# A helical minibinder against an HPt domain

A methionine sat amid the acidic residues of this site, with leucines and valines nearby. It belonged to the target, an HPt domain-containing protein, which a 93-residue minibinder approached with two helices.

Target sequence: MTDKPHLDEEALAELQDVMEDEFEVLIQTYLADSRTRLDSLRQNLEAGDADAFAKTAHSFKGSCINIGAPCLGALCMEAEQAGKAGNLDEAEPIVEAIEVEFSEVTTRLKSFGEST

Starting binder: NEVEKKLKEFKKFARNIFRYMSFFFDLAKNDDPGEEFFRQPLLNFMSEITKFVREYRKAPEDDKLEVLEKYKKKLKEFFEDFLDEFKEFFKNQ

Backbone model:
Amino acid sequence: MTDKPHLDEEALAELQDVMEDEFEVLIQTYLADSRTRLDSLRQNLEAGDADAFAKTAHSFKGSCINIGAPCLGALCMEAEQAGKAGNLDEAEPIVEAIEVEFSEVTTRLKSFGEST
Amino acid sequence: NEVEKKLKEFKKFARNIFRYMSFFFDLAKNDDPGEEFFRQPLLNFMSEITKFVREYRKAPEDDKLEVLEKYKKKLKEFFEDFLDEFKEFFKNQ
Repeated sequence: MTDKPHLDEEALAELQDVMEDEFEVLIQTYLADSRTRLDSLRQNLEAGDADAFAKTAHSFKGSCINIGAPCLGALCMEAEQAGKAGNLDEAEPIVEAIEVEFSEVTTRLKSFGEST
Repeated sequence: NEVEKKLKEFKKFARNIFRYMSFFFDLAKNDDPGEEFFRQPLLNFMSEITKFVREYRKAPEDDKLEVLEKYKKKLKEFFEDFLDEFKEFFKNQ
């Protein structure tokens, strides 16, 4: 369980200030990549591939940190730890939480770009 | 002031690099199953900008010009590496 904010709006505002017109493209790139990584987490879990699961979660965590999604990033860290421990028994609820939080992050990132 | 001028120049430089990389990504993404190959540089660019923002925010005012020059150099080298990789990809097509 995490009580971190869905978005770090200060970090996003700073990113937007640098990127201006290109900020939207950066957001869409993050969302597309995140969808791919989430699908890979599911595939790794179904295959029982703990090493691939941990590596995918690690990459996903990094992207979340870079975009300013601390809640999703913390969930990805939990997934990474489960994969490193070889403990995929507990991974299903973590992936479900990641799916829910990613949907929330998607909505909020799209609204952030529109309101600014 | 000099810091504000250099920051504006850096932002324009960063945006132009990202715009070029996005253009090349769009050219390549539908031709080959290697879409991840071309998306990864865009994500790596995002990482470099995030590092810049964090370092720039923390830097004392006297150090901010040095931070700007550091990251301009990093982005230039990054873009040069990207162009080399892109040329290699299309040479082998």

The structures and binding changes reported here were predictions of a computational model, not observations. A script chose the edits, all in the binder, and each variant was built on and compared with the incumbent, the best design up to that point.

## The first helix and its surroundings

Given Lys11Asn+Ser47Gln, the variant was expected to fall far short of the incumbent, still the starting design. Binder Lys11 had formed a salt bridge with target Asp17 and rested against Val18. The shorter, neutral asparagine kept only the Val18 contact, while Gln47 reached target Asn66, which serine had merely grazed. Losing the charge pair was a plausible cause, although neither edit was tested alone.

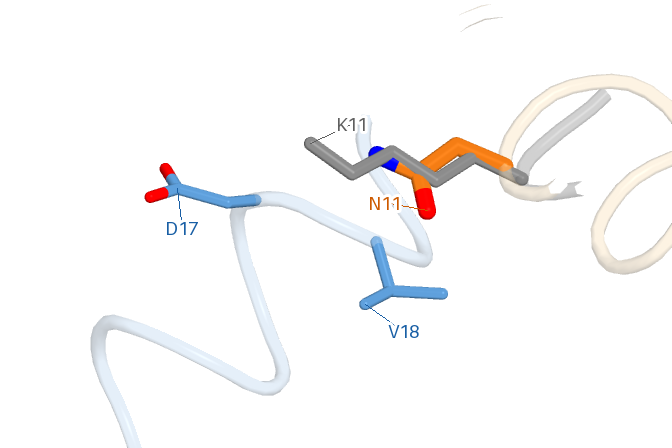
Lys11Asn beside target Asp17 and Val18, with the old side chain in gray, the new one in orange and target residues in blue. Each close-up shows one of several predicted models, with close polar atoms joined by dashes; the text goes by what most predictions agree on, which may be fewer bonds.

With Phe18His+Arg54Lys, the binder's predicted hold became much looser. Binder His18 kept phenylalanine's contacts with target Met19, Glu22, Val25 and Leu26 and added a hydrogen bond to Glu22, but it put a polar ring on a largely nonpolar patch. Lys54 lost arginine's hydrogen bond to the backbone of target Ile65. Either change could have outweighed the new bond.

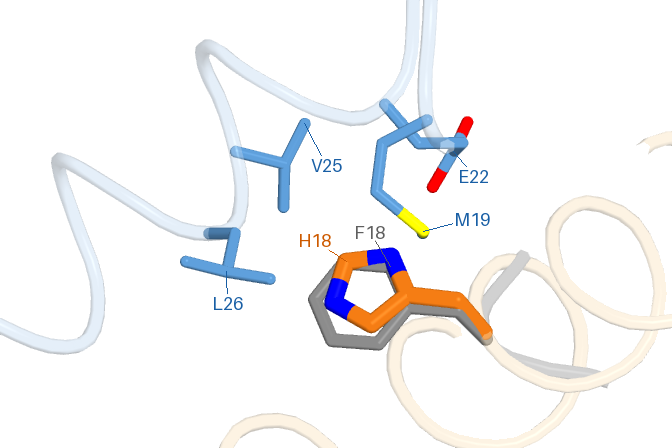
Phe18His among target Met19, Glu22, Val25 and Leu26.

Glu2Leu roughly matched the incumbent in predicted binding and was not kept. Neither side chain, near the start of the binder's first helix, made lasting contact with the target. A hydrogen bond appeared elsewhere, between binder Arg39 and target Thr36, without evident benefit.

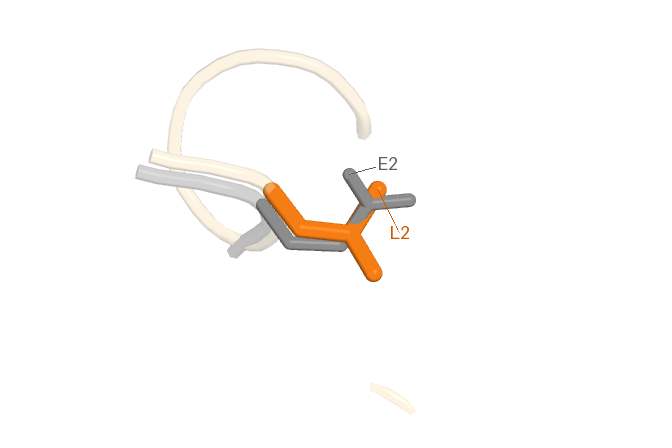
Glu2Leu, with no target residue near enough to be drawn.

## The middle of the second helix

The Leu42Val+Arg54Lys variant was predicted to bind worse. Binder Val42 retained leucine's contact with target Thr29 and also met Leu26, while binder Met46 lost touch with that same leucine. Lys54 only brushed target Ile65, again without the backbone hydrogen bond. The recurrence cast suspicion on Arg54Lys but did not separate it from the repacking.

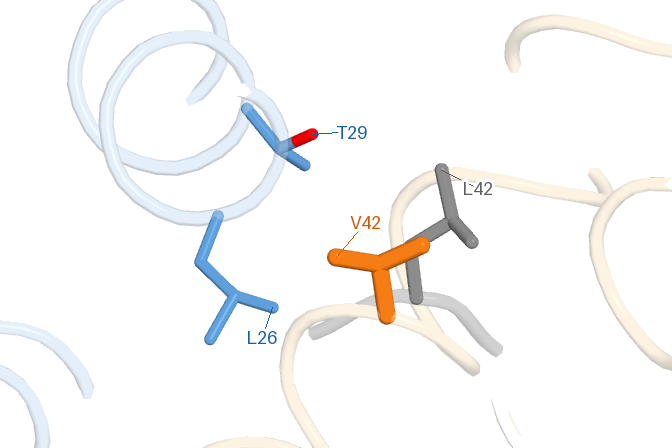
Leu42Val next to target Leu26 and Thr29.

Swapping in Met46Leu left the binder stronger in the model, and this variant became the incumbent. Methionine had lain against target Leu26, Asn66 and Ile67; leucine kept those neighbors and added Leu15. Its branched, less flexible side chain probably fitted this hydrophobic hollow better. The gain came even though binder Leu43 lost contact with target Thr29, and binder Ile49 with target Val18. The Arg39 hydrogen bond to target Thr36 also appeared here.

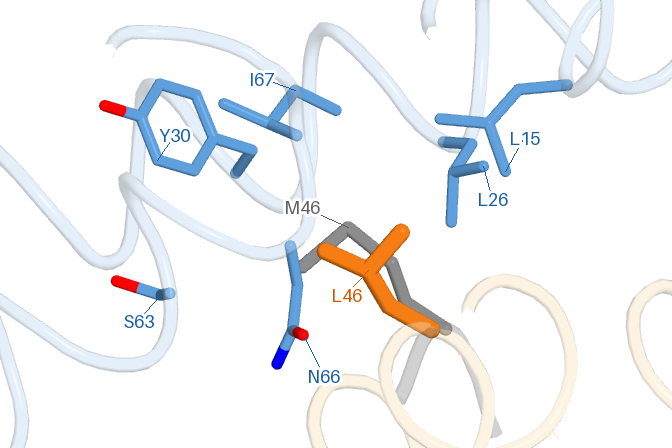
Met46Leu among target Leu15, Leu26, Tyr30, Ser63, Asn66 and Ile67.

Given Arg54Tyr, the variant was expected to fall short of the new incumbent. Binder Arg54 by now only grazed target Ile65, and tyrosine made no lasting contact, while binder Leu46 slipped off target Leu15. This single edit showed that the position mattered to the prediction, though its faint contact hardly explained why. Arginine's long-range attraction to an acidic target may have contributed.

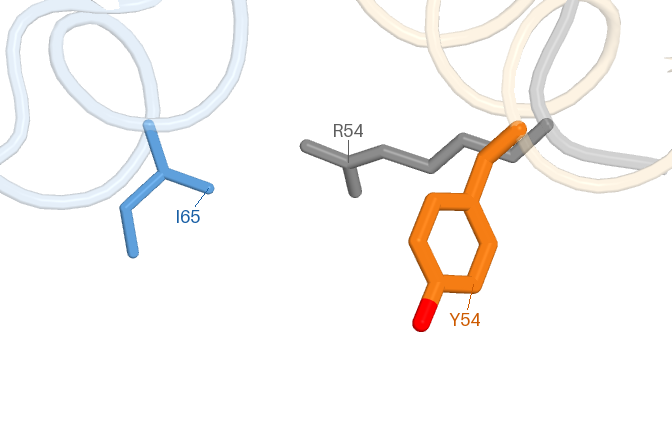
Arg54Tyr near target Ile65.

## The charged margins

Lys11Asp+Leu43Phe made the predicted hold far looser. The model could not place this variant reliably, so its contacts were unknown. Binder Lys11 had paired with target Asp17, where an aspartate would be expected to repel, and Leu43 had rested on target Asp33, where a rigid ring might fit poorly. Both explanations remained conjecture.

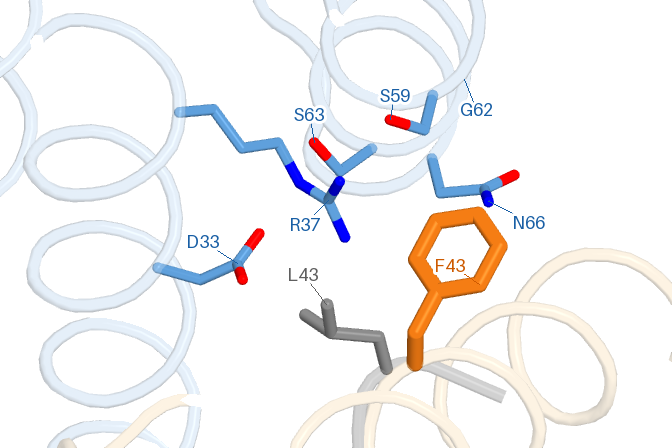
Leu43Phe, with the variant overlaid on the earlier design's pose, near target Asp33, Arg37, Ser63 and Asn66.

Leu43Arg+Arg54Met underperformed the incumbent by a wide computed margin. Binder Arg43 turned leucine's simple contact with target Asp33 into a salt bridge, but also brought its positive charge close to target Arg37. Met54 stayed clear of the target, and binder Arg39 lost its hydrogen bond to target Thr36. Repulsion may have offset the new bridge, with the removal of Arg54 a possible further cost.

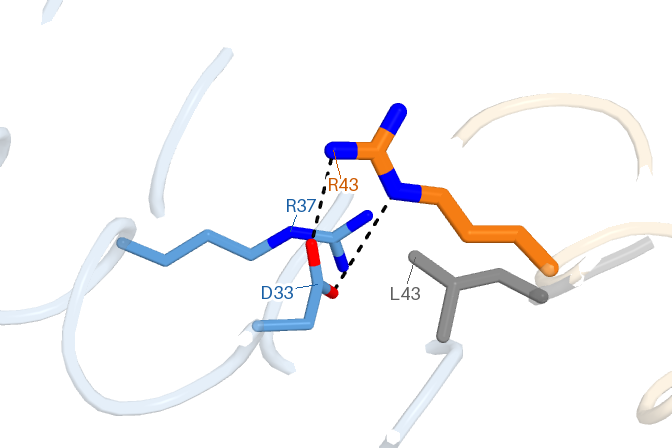
Leu43Arg near target Asp33 and Arg37.

The Arg39Asn+Ser47Arg+Arg54Asn variant was predicted to bind much worse. Binder Arg39 had lain against target Asp33 and hydrogen-bonded to Thr36, whereas the short asparagine scarcely reached Asp33. Arg47 gained contact with target Asn66, and Asn54 gave up the faint contact with Ile65. The arginine added at 47 did not rescue the set, and no single edit could be blamed.

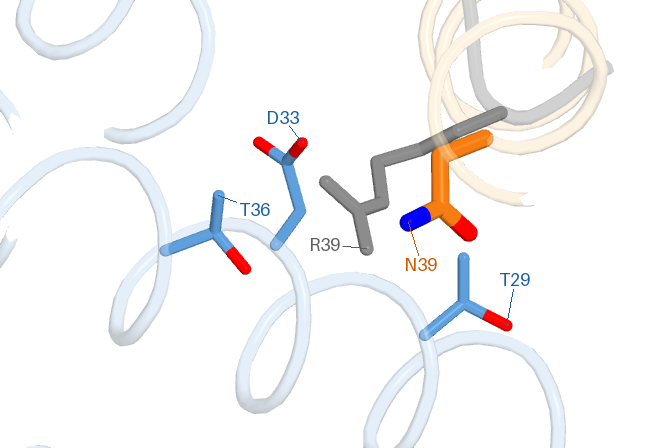
Arg39Asn beside target Thr29, Asp33 and Thr36.

## From the hollow to the glutamates

Swapping in Leu46His+Val53Leu+Arg57His left a far weaker binder in the model, with no trustworthy placement on the target. Binder Leu46 had occupied the hydrophobic hollow, Val53 had touched target Glu14, and Arg57 had formed a salt bridge with that glutamate. Histidine, polar and mostly uncharged, seemed a poor substitute in either the hollow or the bridge.

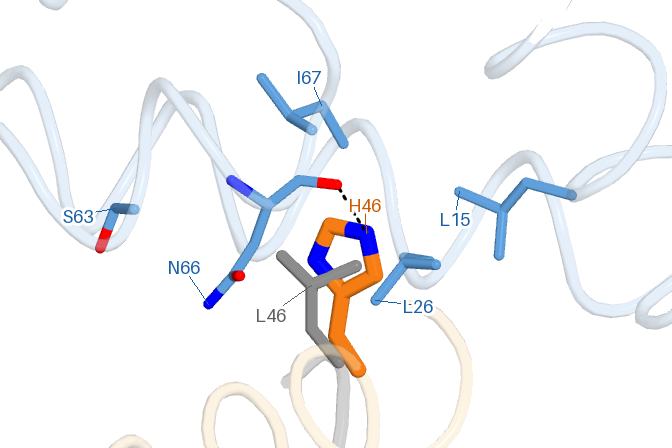
Leu46His among target Leu15, Leu26, Ser63, Asn66 and Ile67.

Given Arg57Lys, the variant was expected roughly to equal the incumbent, which stayed in place. Arginine had both leaned on target Glu14 and paired with its charge. Lysine lost the close packing but bridged to Glu10 as well as Glu14. Either positive side chain apparently served, and the extra salt bridge brought no clear gain.

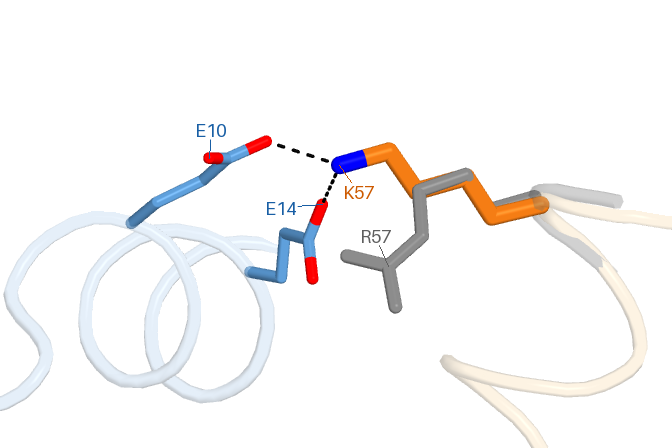
Arg57Lys facing target Glu10 and Glu14.

With Ser22Val+Val53Ile+Arg57Lys, the predicted hold tightened, and all these edits passed into a new incumbent. Binder Val22 settled against target Val25, which serine had only skimmed. Ile53 extended valine's contact with target Glu14 to Leu15 and Val18, and Lys57 bridged Glu10 and Glu14 while lying against the latter. Since Arg57Lys alone had been neutral, added nonpolar contact at 22, 53 or both was the likelier source of the gain.

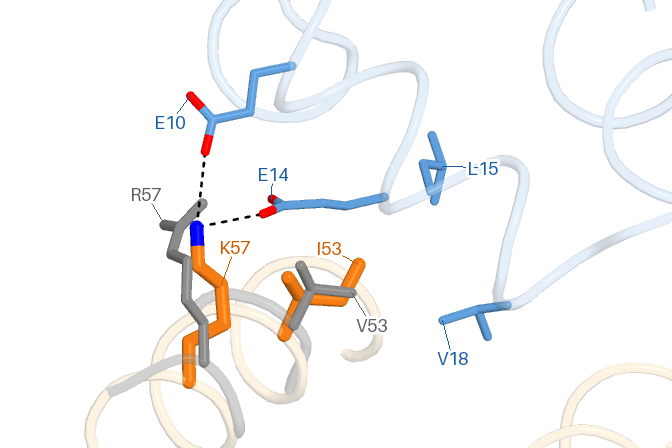
Arg57Lys and Val53Ile with target Glu10, Glu14, Leu15 and Val18.

Leu46Asn+Arg54Gln fell far behind that incumbent in predicted binding. Binder Asn46 gained a hydrogen bond to the backbone of target Asn66 and still touched Leu26, but lost Leu15 and Ile67. Gln54 had no lasting partner. A hydrogen bond looked like poor compensation for hydrophobic packing, although the simultaneous loss of Arg54 clouded the comparison.

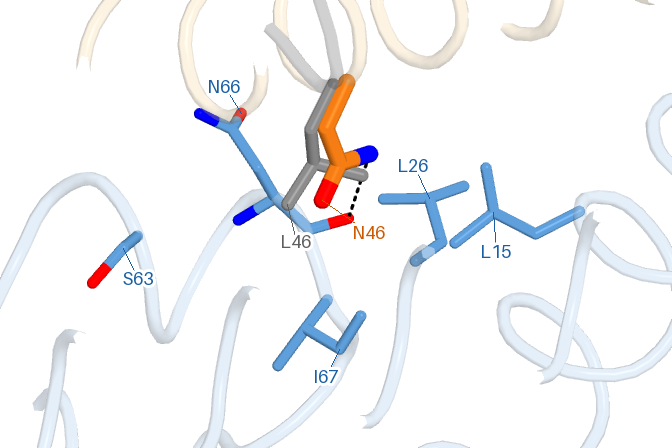
Leu46Asn among target Leu15, Leu26, Ser63, Asn66 and Ile67.

The Thr50Val variant was predicted to bind about as well and was not adopted. Valine, similar to threonine in shape, stayed against target Asn66 but had no hydroxyl to bond with its backbone. Binder Ile49 also lost contact with target Leu15. The hydrogen bond thus seemed dispensable, perhaps because it had largely replaced a bond to water.

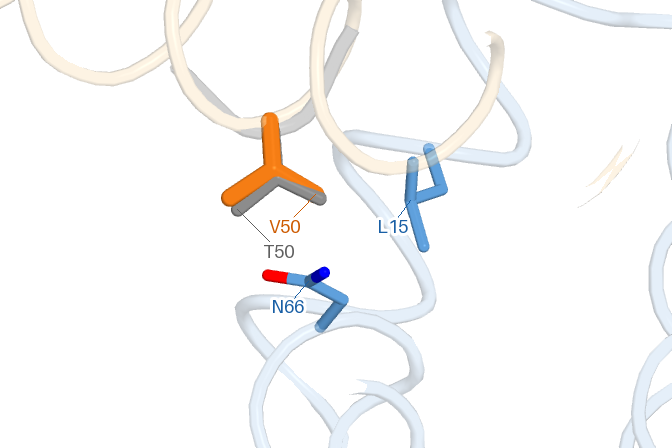
Thr50Val beside target Leu15 and Asn66.

## Around target Met19 and Thr29

Swapping in Phe18Met+Phe45Lys+Leu46Tyr left the binder far weaker in the prediction, and its position on the target was uncertain. Both binder phenylalanines had contacted target Met19, with Leu46 in the neighboring hollow. The edits removed those rings, introduced a charge beside the methionine and put a bulky tyrosine where leucine had fitted. Their separate costs could not be resolved.

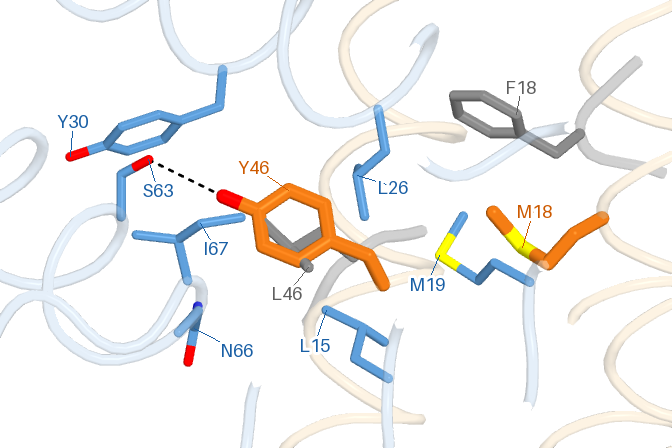
Leu46Tyr and Phe18Met with target Leu15, Met19, Leu26, Tyr30, Asn66 and Ile67.

Given Phe18Leu+Arg39His+Leu42Gly, the variant was expected to be about level with the incumbent and did not replace it. Binder Leu18 kept target Met19, Val25 and Leu26 but lost Glu22. His39 touched target Ala32 and Asp33 without bonding to Thr36, and Gly42 retained little of leucine's contact with Thr29. Neighbors may have compensated: binder Phe38 and Leu43 now met target Thr29, and binder Phe45 met target Leu26. In this combination, position 18 did not need an aromatic ring.

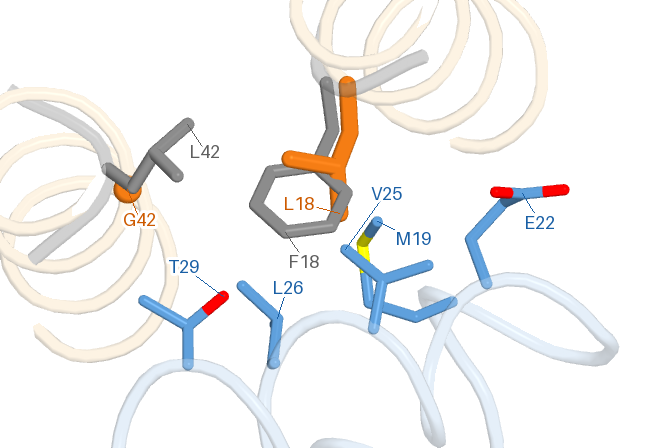
Phe18Leu and Leu42Gly with target Met19, Glu22, Val25, Leu26 and Thr29.

With Arg15Tyr+Leu43Gln, the computed hold was much looser, and no dependable arrangement of the complex emerged. Binder Arg15 had hydrogen-bonded to the backbone of target Val18, lain along Met19, Glu20 and Glu22, and formed a salt bridge with Glu20. Tyrosine could not supply that charge, while glutamine made position 43, beside target Asp33, more polar. Arg15's extensive role made its loss a reasonable but unproven suspect.

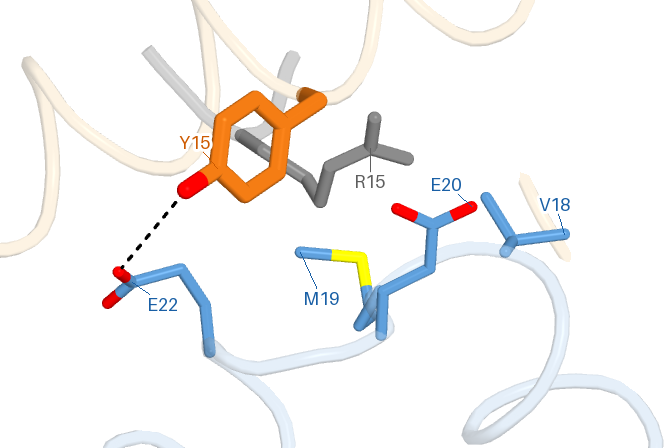
Arg15Tyr near target Val18, Met19, Glu20 and Glu22.

Leu43Met+Phe52Trp outperformed the incumbent in predicted binding and replaced it. Binder Leu43 had touched only target Asp33; the longer, flexible methionine also reached Thr29 and Tyr30. Trp52 met target Val18, with which phenylalanine had made no lasting contact. Binder Arg15 and Glu36 gained contacts with target Val18 and Thr36, respectively, while binder Ile49 lost target Leu15. Both edits widened the packed surface, and neither could be credited alone.

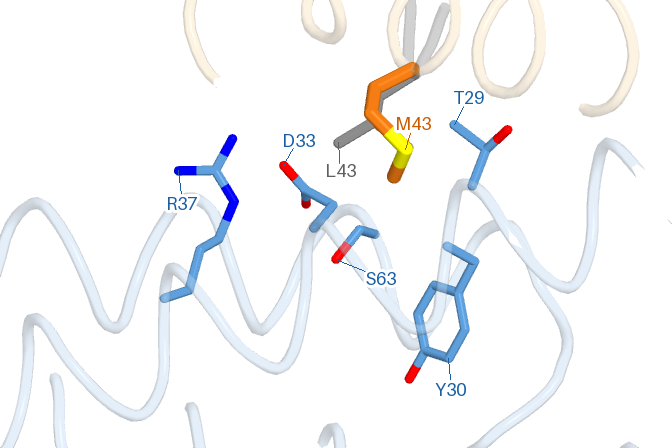
Leu43Met among target Thr29, Tyr30, Asp33, Arg37 and Ser63.

## The interface as a whole

That variant was the best overall, differing from the start by Ser22Val+Leu43Met+Met46Leu+Phe52Trp+Val53Ile+Arg57Lys. It was predicted to bind far better than the starting design, with a confidently modelled interface.

Final binder: NEVEKKLKEFKKFARNIFRYMVFFFDLAKNDDPGEEFFRQPLMNFLSEITKWIREYKKAPEDDKLEVLEKYKKKLKEFFEDFLDEFKEFFKNQ

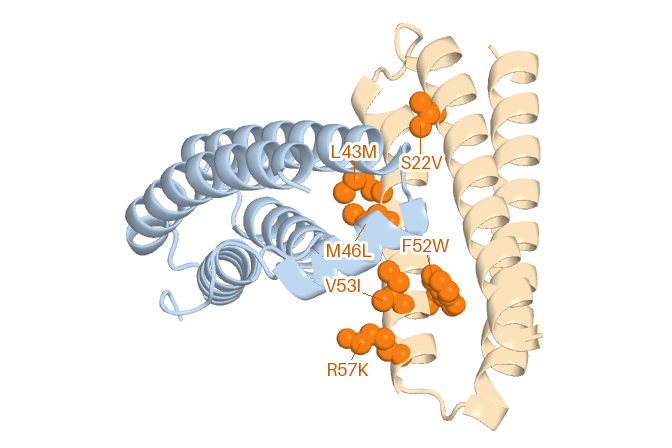
The whole final complex, with the target in pale blue, the binder in pale orange and side chains that differ from the start as orange spheres.

The predictions favored a hydrophobic center. Leucine at binder position 46, against target Leu15, Leu26 and Ile67, was the only improvement traced to a single edit. Around target Met19, the model accepted phenylalanine or, in one combination, leucine at binder 18, with Phe45 alongside. Binder Val22 with Ile53, and Met43 with Trp52, extended the packing in favored sets, reaching target Val25, Leu15, Val18 and Tyr30.

At the margins, the predictions favored positive side chains facing target acids: binder Lys11 at Asp17, Arg15 at Glu20, and lysine or arginine at 57 near Glu14. Binder Arg19 paired with target Glu22 but was never varied. Arg54 was worth keeping despite its slight contact, since every variant replacing it did worse. Binder positions 39, 42 and 50 showed some latitude.

The disfavored choices, mostly seen in combinations, were polar or bulky residues at binder 46, histidine at 18, charge at 45, arginine at 43 near target Arg37, and removal of the positive charges at the margins. Across these predictions, an extra hydrogen bond or salt bridge did not by itself signal improvement, whereas every gain included wider nonpolar contact with the charged rim preserved.